User: The target is rat galectin-3-binding protein, SRCR domain: MRLVNGASASEGRVEIFYRGRWGTVCDNLWNLLDAHVVCRALGYENATQALSRAAFGPGKGPIMLDEVECTGNESSLANCSSLGWMVSHCGHEKDAGVVCS

The starting nanobody, numbered sequentially along its chain, is: EVQLVESGGGLVQAGGSLRLFCAASGFTFSSYIMAWLRQAPGKRREWVALINTGGATRYADSVKDRFTISRDNAKNTVSLQMNSLKPEDTAIYFCARPGTSDDELWGQGTQVTVSS

The predicted pose of the binder on its target:
């Protein structure tokens, strides 16, 4: 998992590595609890913002996760509720992002 | 009340300049990334520029080197200096505190019209 195209290393588009490919997360149901899980998994304390509509530009590759609903305590996005791997009708104009602190 | 209020829009000739301002209130402004977006007639709203809490900036390729986003945390303002304006820059410009559908904050928008 990585943050891409932010103005600093602590912010960016969320990208996930799965089955040999990097892909993105769709912003459907995307919220601050999901962003906390991302930021903590990367070694930050918490998130300050969850961003939608490709705020950090559109990515490429598959949409890896959609309708992510974390409780906020998961160790990674893979442990959160979602539609399942690579199940989405989203385009990259809906790529999710985070701002970590 | 949490508000963003834009100003500075108007009609300008191609090649000209305009400066947009955004006044923020009701939240801890210095703790948030701030942004400008725009929406041209018949098009989707697009990101124009972002500025993080430390002042680092990001621009859309179409405006890079012509537009400059800045912030003044003491005055709770974000501004957008727009130089070398083109007719394609004609749009409603929105100041934003980016977020999701549940917590994003937008101003009312300010019209910028660039005539040829």
């Amino acid at each position: 998992m990585r943050l891409v195209n932010g103005a600093s290393a602590s912010e960016g588009r969320v990208e996930i590595f799965y089955r040999g490919r990097w892909g993105t997360v769709c912003d459907n149901l995307w919220n601050l609890l999901d962003a906390h899980v991302v930021c903590r998994a990367l070694g930050y304390e918490n998130a300050t913002q969850a961003l939608s509509r490709a705020a950090f530009g559109p990515g490429k590759g598959p949409i890896m996760l959609d309708e992510v609903e974390c409780t906020g305590n998961e160790s990674s996005l893979a442990n959160c509720s979602s539609l399942g791997w690579m199940v989405s009708h989203c385009g990259h104009e809906k790529d999710a992002g985070v701002v970590c602190s | 009340e949490v508000q963003l209020v834009e100003s500075g829009g108007g009609l300008v000739q191609a090649g000209g300049s305009l400066r947009l301002f955004c006044a923020a209130s009701g939240f801890t402004f210095s703790s948030y990334i701030m942004a400008w977006l725009r929406q041209a007639p018949g098009k989707r709203r697009e990101w124009v520029a972002l500025i993080n809490t430390g002042g680092a900036t990001r621009y859309a390729d179409s405006v890079k080197d012509r537009f400059t986003i800045s912030r003044d945390n003491a005055k709770n303002t974000v501004s957008l200096q727009m130089n070398s304006l083109k007719p394609e820059d004609t749009a409603i410009y929105f100041c934003a505190r980016p977020g999701t559908s549940d917590d994003e904050l937008w101003g009312q928008g300010t019209q910028v019209t660039v005539s040829s």

Expert: All structures here are computed, and each change in binding reflects how a prediction model judges that variant's interface, not a measurement.

User: What does p.Asn52Arg + p.Thr100Ser do to the nanobody? Asn52 in CDR2 grazes target Ala7, Ser8 and Glu11, while Thr100 in CDR3 packs against target Trp30 and Ala50.

Expert: This candidate is a much poorer predicted binder than the starting design, and it cannot be placed reliably on the target. Arginine adds bulk and serine removes a methyl group, so either could be responsible.

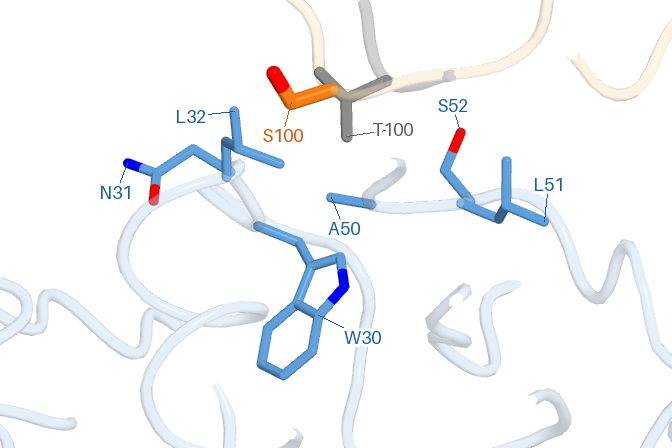
The p.Thr100Ser site near target Trp30 and Ala50, with the old side chain gray, the new one orange and target residues blue. Dashes in these pictures mark polar contacts in a single prediction; only those that persist from model to model count as bonds in the text.

User: How about p.Gly99Tyr + p.Thr100Phe? Gly99 in CDR3 hydrogen-bonds through its backbone to target Ser52, next to the packing made by Thr100.

Expert: The result is a far poorer predicted binder, with no dependable pose. Two aromatic rings may crowd a loop that lies close against the target.

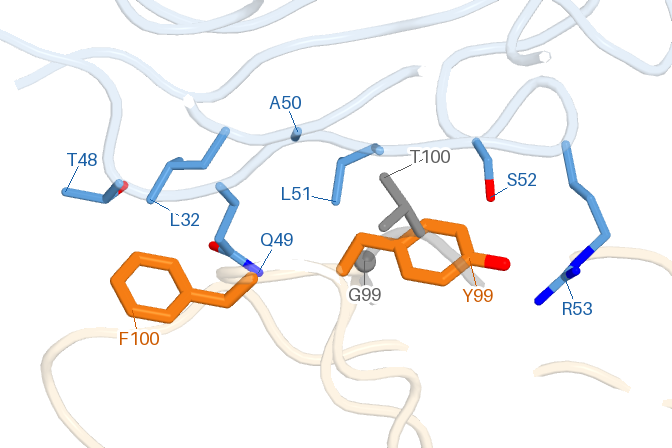
The p.Gly99Tyr + p.Thr100Phe variant laid onto the earlier pose, near target Ala50, Leu51 and Ser52.

User: And p.Asn52Ser alone, at that light contact with target Ala7, Ser8 and Glu11?

Expert: It is a poorer predicted binder, and its placement is uncertain. Serine may be too short to offer the polar contact that asparagine could make here. The starting design stays ahead.

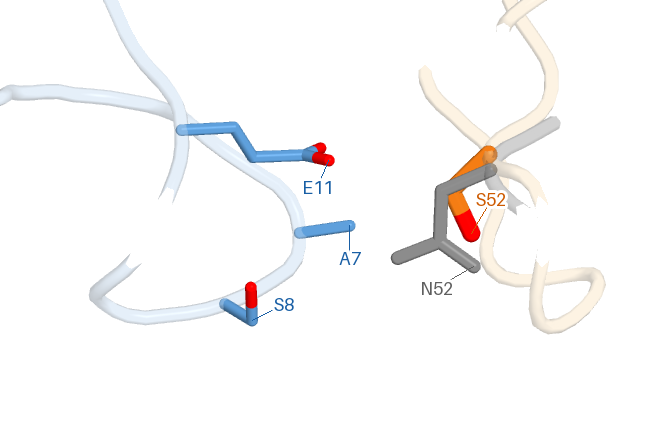
The p.Asn52Ser site beside target Ala7, Ser8 and Glu11.

User: What about p.Ala56Gly + p.Thr57Pro? Both CDR2 residues only brush target Ala7.

Expert: Together they give a much better predicted binder, which becomes the best design so far. Both still only brush Ala7, so their own contacts don't explain the gain. In this design, the binder's Asn52 hydrogen-bonds to target Glu11. Flexible glycine beside constrained proline may reshape the loop, though neither can be credited alone.

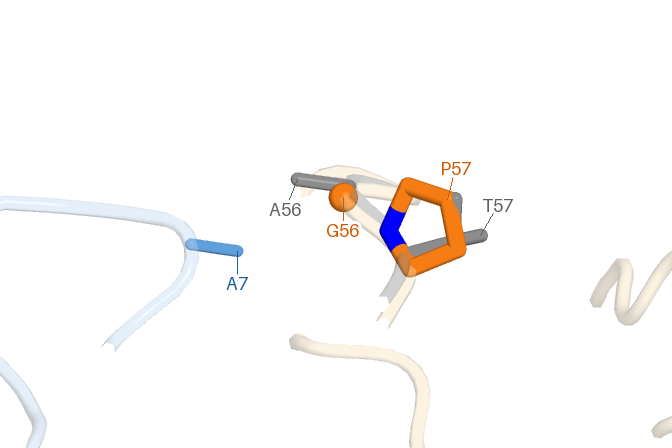
The p.Ala56Gly + p.Thr57Pro sites near target Ala7.

User: Building on that, what does p.Arg97Thr do? Arg97 in CDR3 has little contact with target Gln49.

Expert: That makes a poorer predicted binder. Thr97 is just as peripheral, but contacts shift elsewhere. Binder Thr53, Arg58 and Thr100 gain hydrogen bonds, while binder Asn52 loses its hold on target Glu11 and binder Trp47 loses its bond to the backbone of target Arg53. Arg97 may support the fit indirectly, and it stays.

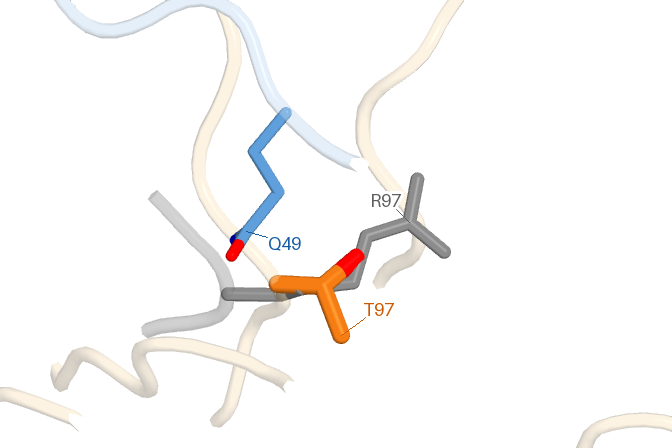
The p.Arg97Thr site near target Gln49.

User: Consider p.Gly99Met + p.Thr100Leu. Gly99 bonds to target Ser52, and Thr100 packs on target Trp30 and Ala50, with a backbone hydrogen bond to the latter.

Expert: This is a much poorer predicted binder than the best design so far. No reliable pose emerges, suggesting that even flexible, nonaromatic bulk is hard to fit at this pair of positions.

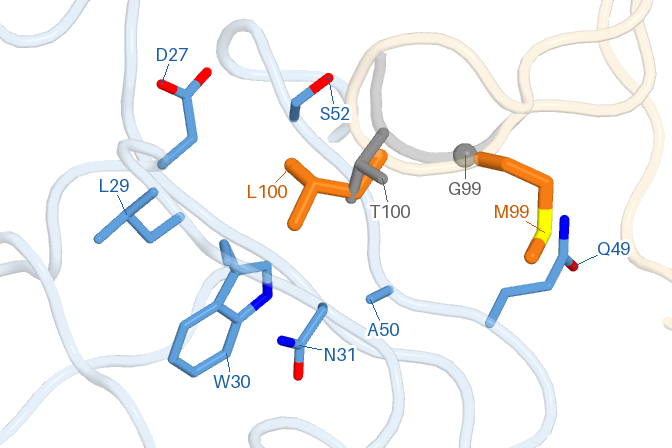
The p.Gly99Met + p.Thr100Leu sites near target Trp30, Ala50 and Ser52.

User: What happens with p.Ile33Phe? Ile33 in CDR1 packs against target Gln49, Phe56 and Val99, and its backbone hydrogen-bonds to Gln49.

Expert: The candidate is a far poorer predicted binder and has no trustworthy placement. Phenylalanine suits a hydrophobic patch chemically, but its rigid ring is probably too large for this one.

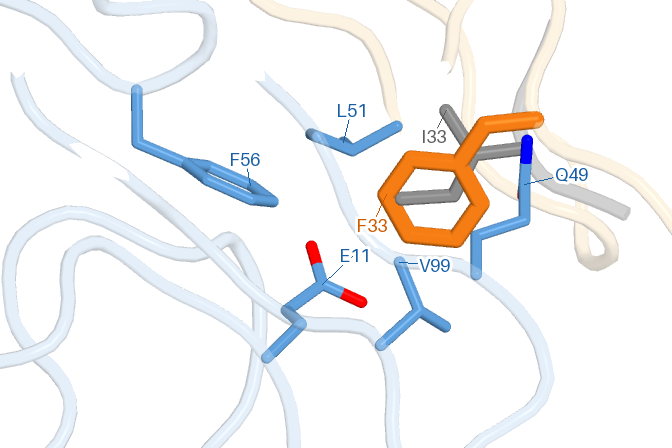
The p.Ile33Phe site among target Gln49, Phe56 and Val99.

User: What about p.Thr100Ser + p.Glu104Asp? Thr100 rests against target Trp30 and Ala50, and Glu104 in CDR3 forms a salt bridge with target Arg53.

Expert: Conservative as they look, these substitutions yield a much poorer predicted binder with an unresolved pose. Serine offers less packing surface and aspartate has less reach, and either could matter.

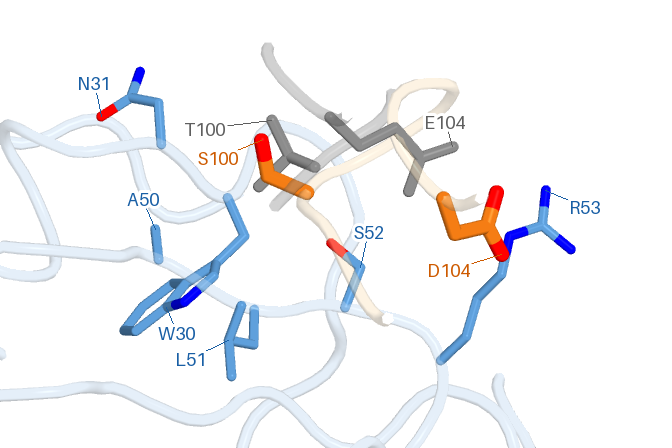
The p.Thr100Ser + p.Glu104Asp sites near target Trp30, Ala50 and Arg53.

User: How does p.Arg58Val fare? Arg58 in CDR2 hydrogen-bonds to the backbone of target Asn5 and packs on target Asn5 and Phe56.

Expert: It is a much better predicted binder and is carried forward. Val58 gives up those contacts and packs on target Ala7, while binder Ile33 gains contact with target Glu11. A compact hydrophobic residue probably sits against this loop more easily than a long, charged one, even at the cost of a hydrogen bond.

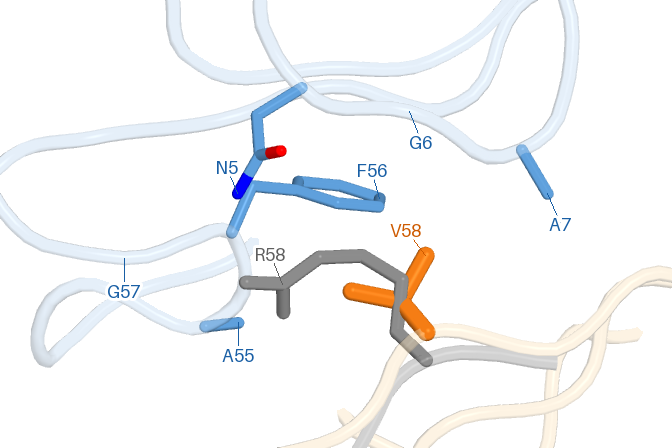
The p.Arg58Val site near target Asn5, Gly6, Ala7 and Phe56.

User: And p.Ile33Leu? Ile33 now packs on target Glu11, Phe56 and Val99, with its backbone bonded to target Gln49.

Expert: This gives a better predicted binder, the new best design so far. Leu33 keeps the Gln49 bond and the packing on Phe56 and Val99, but no longer packs on Glu11. Moving the branch point outward may fit the hydrophobic patch better at the same size.

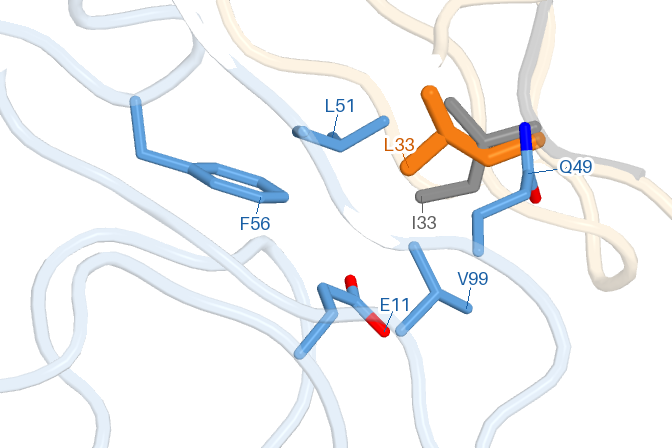
The p.Ile33Leu site among target Glu11, Gln49, Phe56 and Val99.

User: What comes of p.Pro57Gln + p.Val58Leu? Pro57 skims target Ala7, and Val58 packs on target Gly6 and Ala7.

Expert: The candidate is about as good a predicted binder, so Pro57 and Val58 remain. Gln57 still only skims Ala7, while Leu58 additionally reaches target Phe56. Either that contact adds little or the two substitutions offset each other.

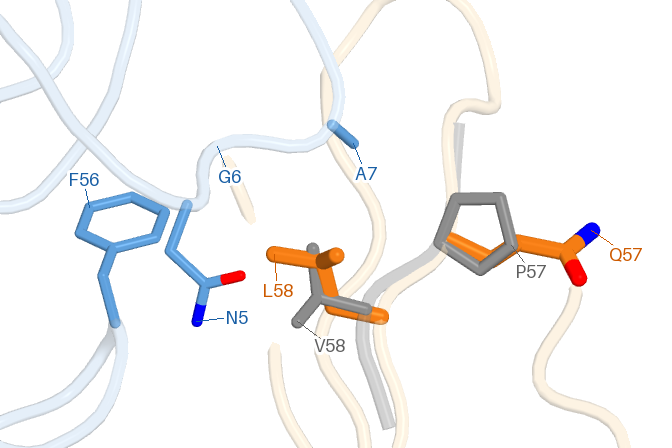
The p.Pro57Gln + p.Val58Leu sites near target Gly6, Ala7 and Phe56.

User: What about p.Leu50Lys? Leu50 in CDR2 packs against target Phe56.

Expert: A far poorer predicted binder results. Lys50 still touches Phe56, and it packs on target Ala55 and hydrogen-bonds to its backbone, but binder Val58 loses contact with target Gly6. Placing a charge against this hydrophobic surface likely costs more than the new bond returns.

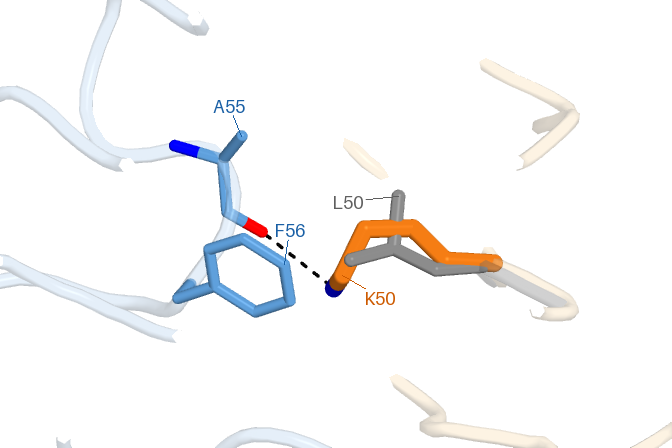
The p.Leu50Lys site beside target Ala55 and Phe56.

User: How does p.Tyr32Arg turn out? Tyr32 in CDR1 lies against target Gln49.

Expert: It is a much poorer predicted binder. Arg32 hardly reaches Gln49, and the backbone bond to that residue passes from binder Leu33 to binder Ser31. Binder Trp47 also shifts, trading its bond to the backbone of target Arg53 for one to target Ala55. The flat tyrosine ring may help hold the binder in register.

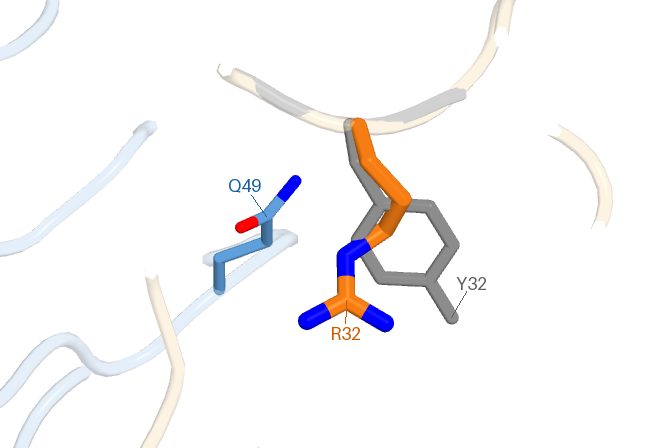
The p.Tyr32Arg site near target Gln49, with the old binder laid onto the new pose.

User: And its CDR1 neighbor, with p.Ser31Thr? Ser31 makes only glancing contact with target Thr48.

Expert: This is neither a better nor a poorer predicted binder to any clear degree, and Ser31 stays. Thr31 is equally marginal, so the added methyl group probably has little to touch.

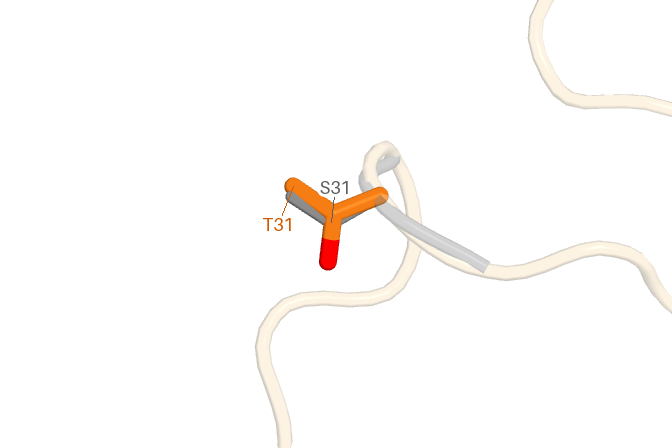
The p.Ser31Thr site, with no target residue close enough to be drawn.

User: What does p.Gly99Lys do on its own, where the backbone of Gly99 bonds to target Ser52?

Expert: It produces a far poorer predicted binder with no credible pose. This isolates position 99 and agrees with the tyrosine and methionine candidates. The close backbone approach probably leaves no room for a large side chain, or needs a conformation that favors glycine.

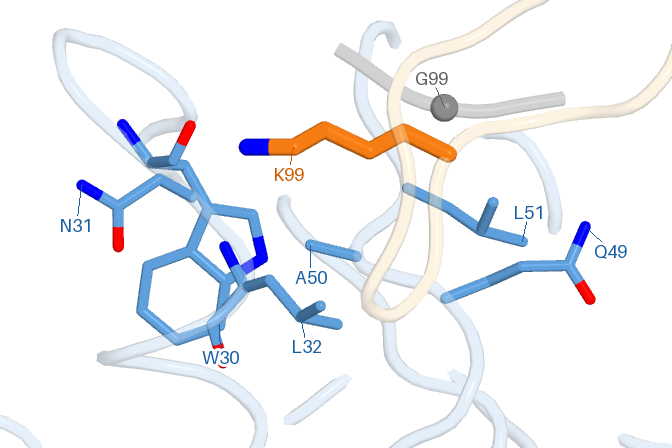
The p.Gly99Lys variant laid onto the earlier pose, near target Trp30, Ala50 and Leu51.

User: What about p.Pro57Leu, where Pro57 just grazes target Ala7?

Expert: The candidate is a poorer predicted binder, so proline is retained. Leu57 grazes Ala7 too, leaving the loss unexplained by contacts. Loop shape may contribute, although glutamine was tolerated here alongside Leu58.

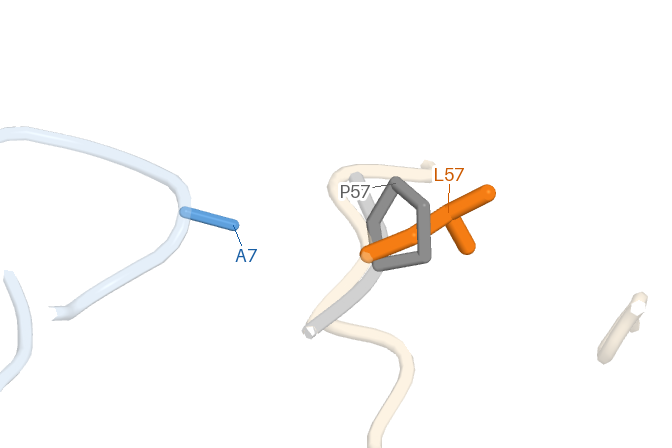
The p.Pro57Leu site near target Ala7.

User: Consider p.Leu50Ile + p.Pro98Ser. Leu50 packs on target Phe56, while Pro98 in CDR3 packs on target Leu51 and hydrogen-bonds through its backbone to target Gln49.

Expert: The pair makes a much poorer predicted binder, without a reliable placement. Isoleucine changes the shape facing Phe56, and serine removes proline's packing and rigidity, but their effects cannot be separated.

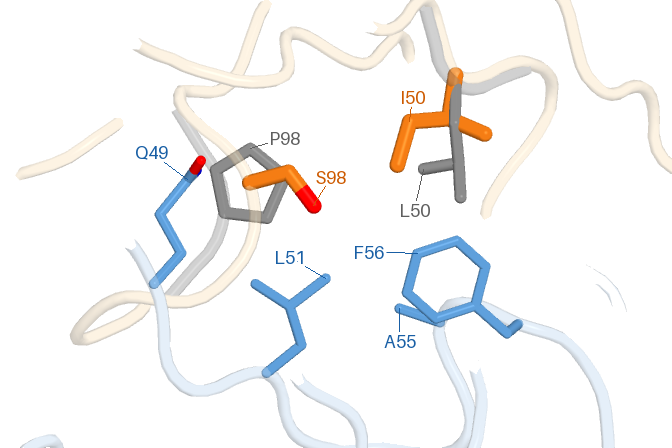
The p.Leu50Ile + p.Pro98Ser variant laid onto the earlier pose, near target Gln49, Leu51 and Phe56.

User: What happens with p.Leu33Gly? Leu33 covers target Phe56 and Val99, and its backbone bonds to target Gln49.

Expert: That is a far poorer predicted binder. Gly33 keeps the backbone bond but loses the packing. Binder Trp47 and Val58 pick up contacts, while binder Gly99 loses its bond to the backbone of target Ser52. Leaving the hydrophobic patch unfilled appears to unsettle the wider interface.

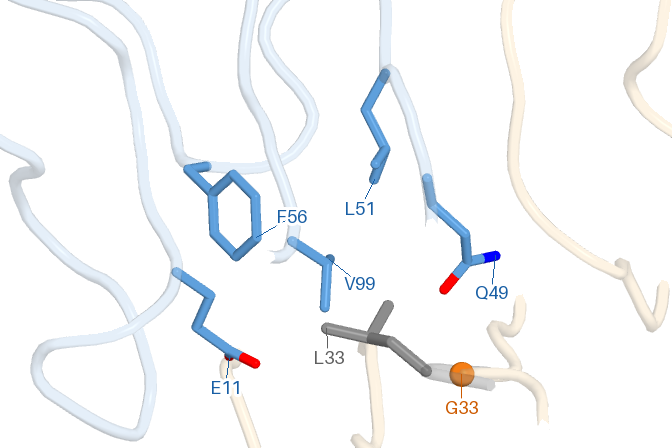
The p.Leu33Gly site near target Gln49, Phe56 and Val99.

User: And p.Gly56Leu + p.Val58Leu? Gly56 brushes target Ala7, and Val58 rests on target Gly6 and Ala7.

Expert: It is a comparable predicted binder and is not carried forward. Leu56 packs on Ala7 and Leu58 reaches target Phe56, but binder Pro98 loses its packing on target Leu51 and binder Thr100 loses its backbone bond to target Ala50. Gains in CDR2 may be canceled by losses in CDR3.

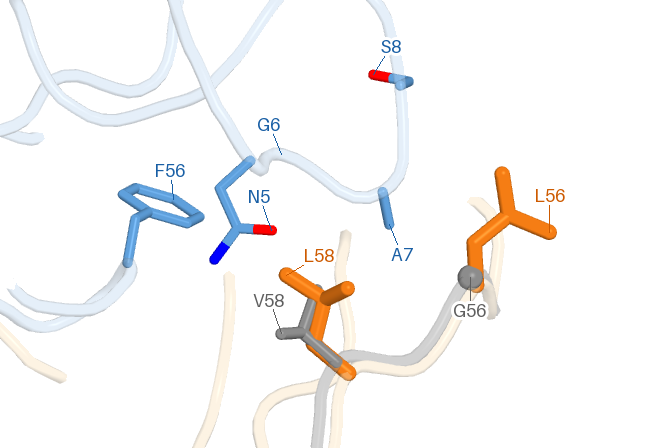
The p.Gly56Leu + p.Val58Leu sites near target Gly6, Ala7 and Phe56.

User: Which design is best overall?

Expert: It carries p.Ile33Leu + p.Ala56Gly + p.Thr57Pro + p.Arg58Val, and it is a much better predicted binder than the starting design, with a confidently modelled interface.

Its sequence is: EVQLVESGGGLVQAGGSLRLFCAASGFTFSSYLMAWLRQAPGKRREWVALINTGGGPVYADSVKDRFTISRDNAKNTVSLQMNSLKPEDTAIYFCARPGTSDDELWGQGTQVTVSS

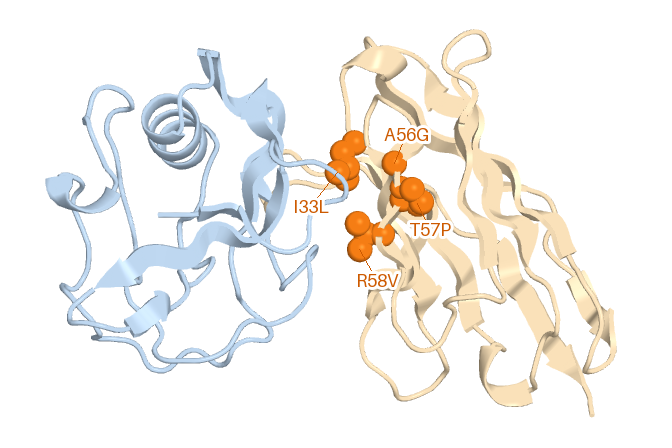
The whole final complex, with the target pale blue, the binder pale orange and side chains that differ from the start as orange spheres.

User: What does this target want from a binder?

Expert: The predictions favor medium-sized aliphatic side chains on its hydrophobic patch: binder Leu33 against target Phe56 and Val99, and binder Leu50 against Phe56. At binder position 58 they favor valine, or perhaps leucine, against target Gly6 and Ala7. The nearby Gly56 and Pro57 help as a pair, though neither appears indispensable.

They also favor a close-fitting CDR3. Binder Pro98, Gly99 and Thr100 make backbone hydrogen bonds along target Gln49, Ala50 and Ser52, and binder Glu104 pairs with target Arg53. Elsewhere, binder Tyr32 lies on target Gln49 and binder Asn52 bonds to target Glu11. Framework Trp47, never varied, packs on target Ala54 and Ala55.

The predictions argue against large side chains at binder position 99, phenylalanine or glycine at 33, lysine at 50, arginine at 32 or 58, and swapping Arg97 for threonine. Every candidate that replaces Thr100 also fares poorly, though always with a second substitution. Overall, they favor a snug fit that preserves the backbone bonds over simply adding contacts.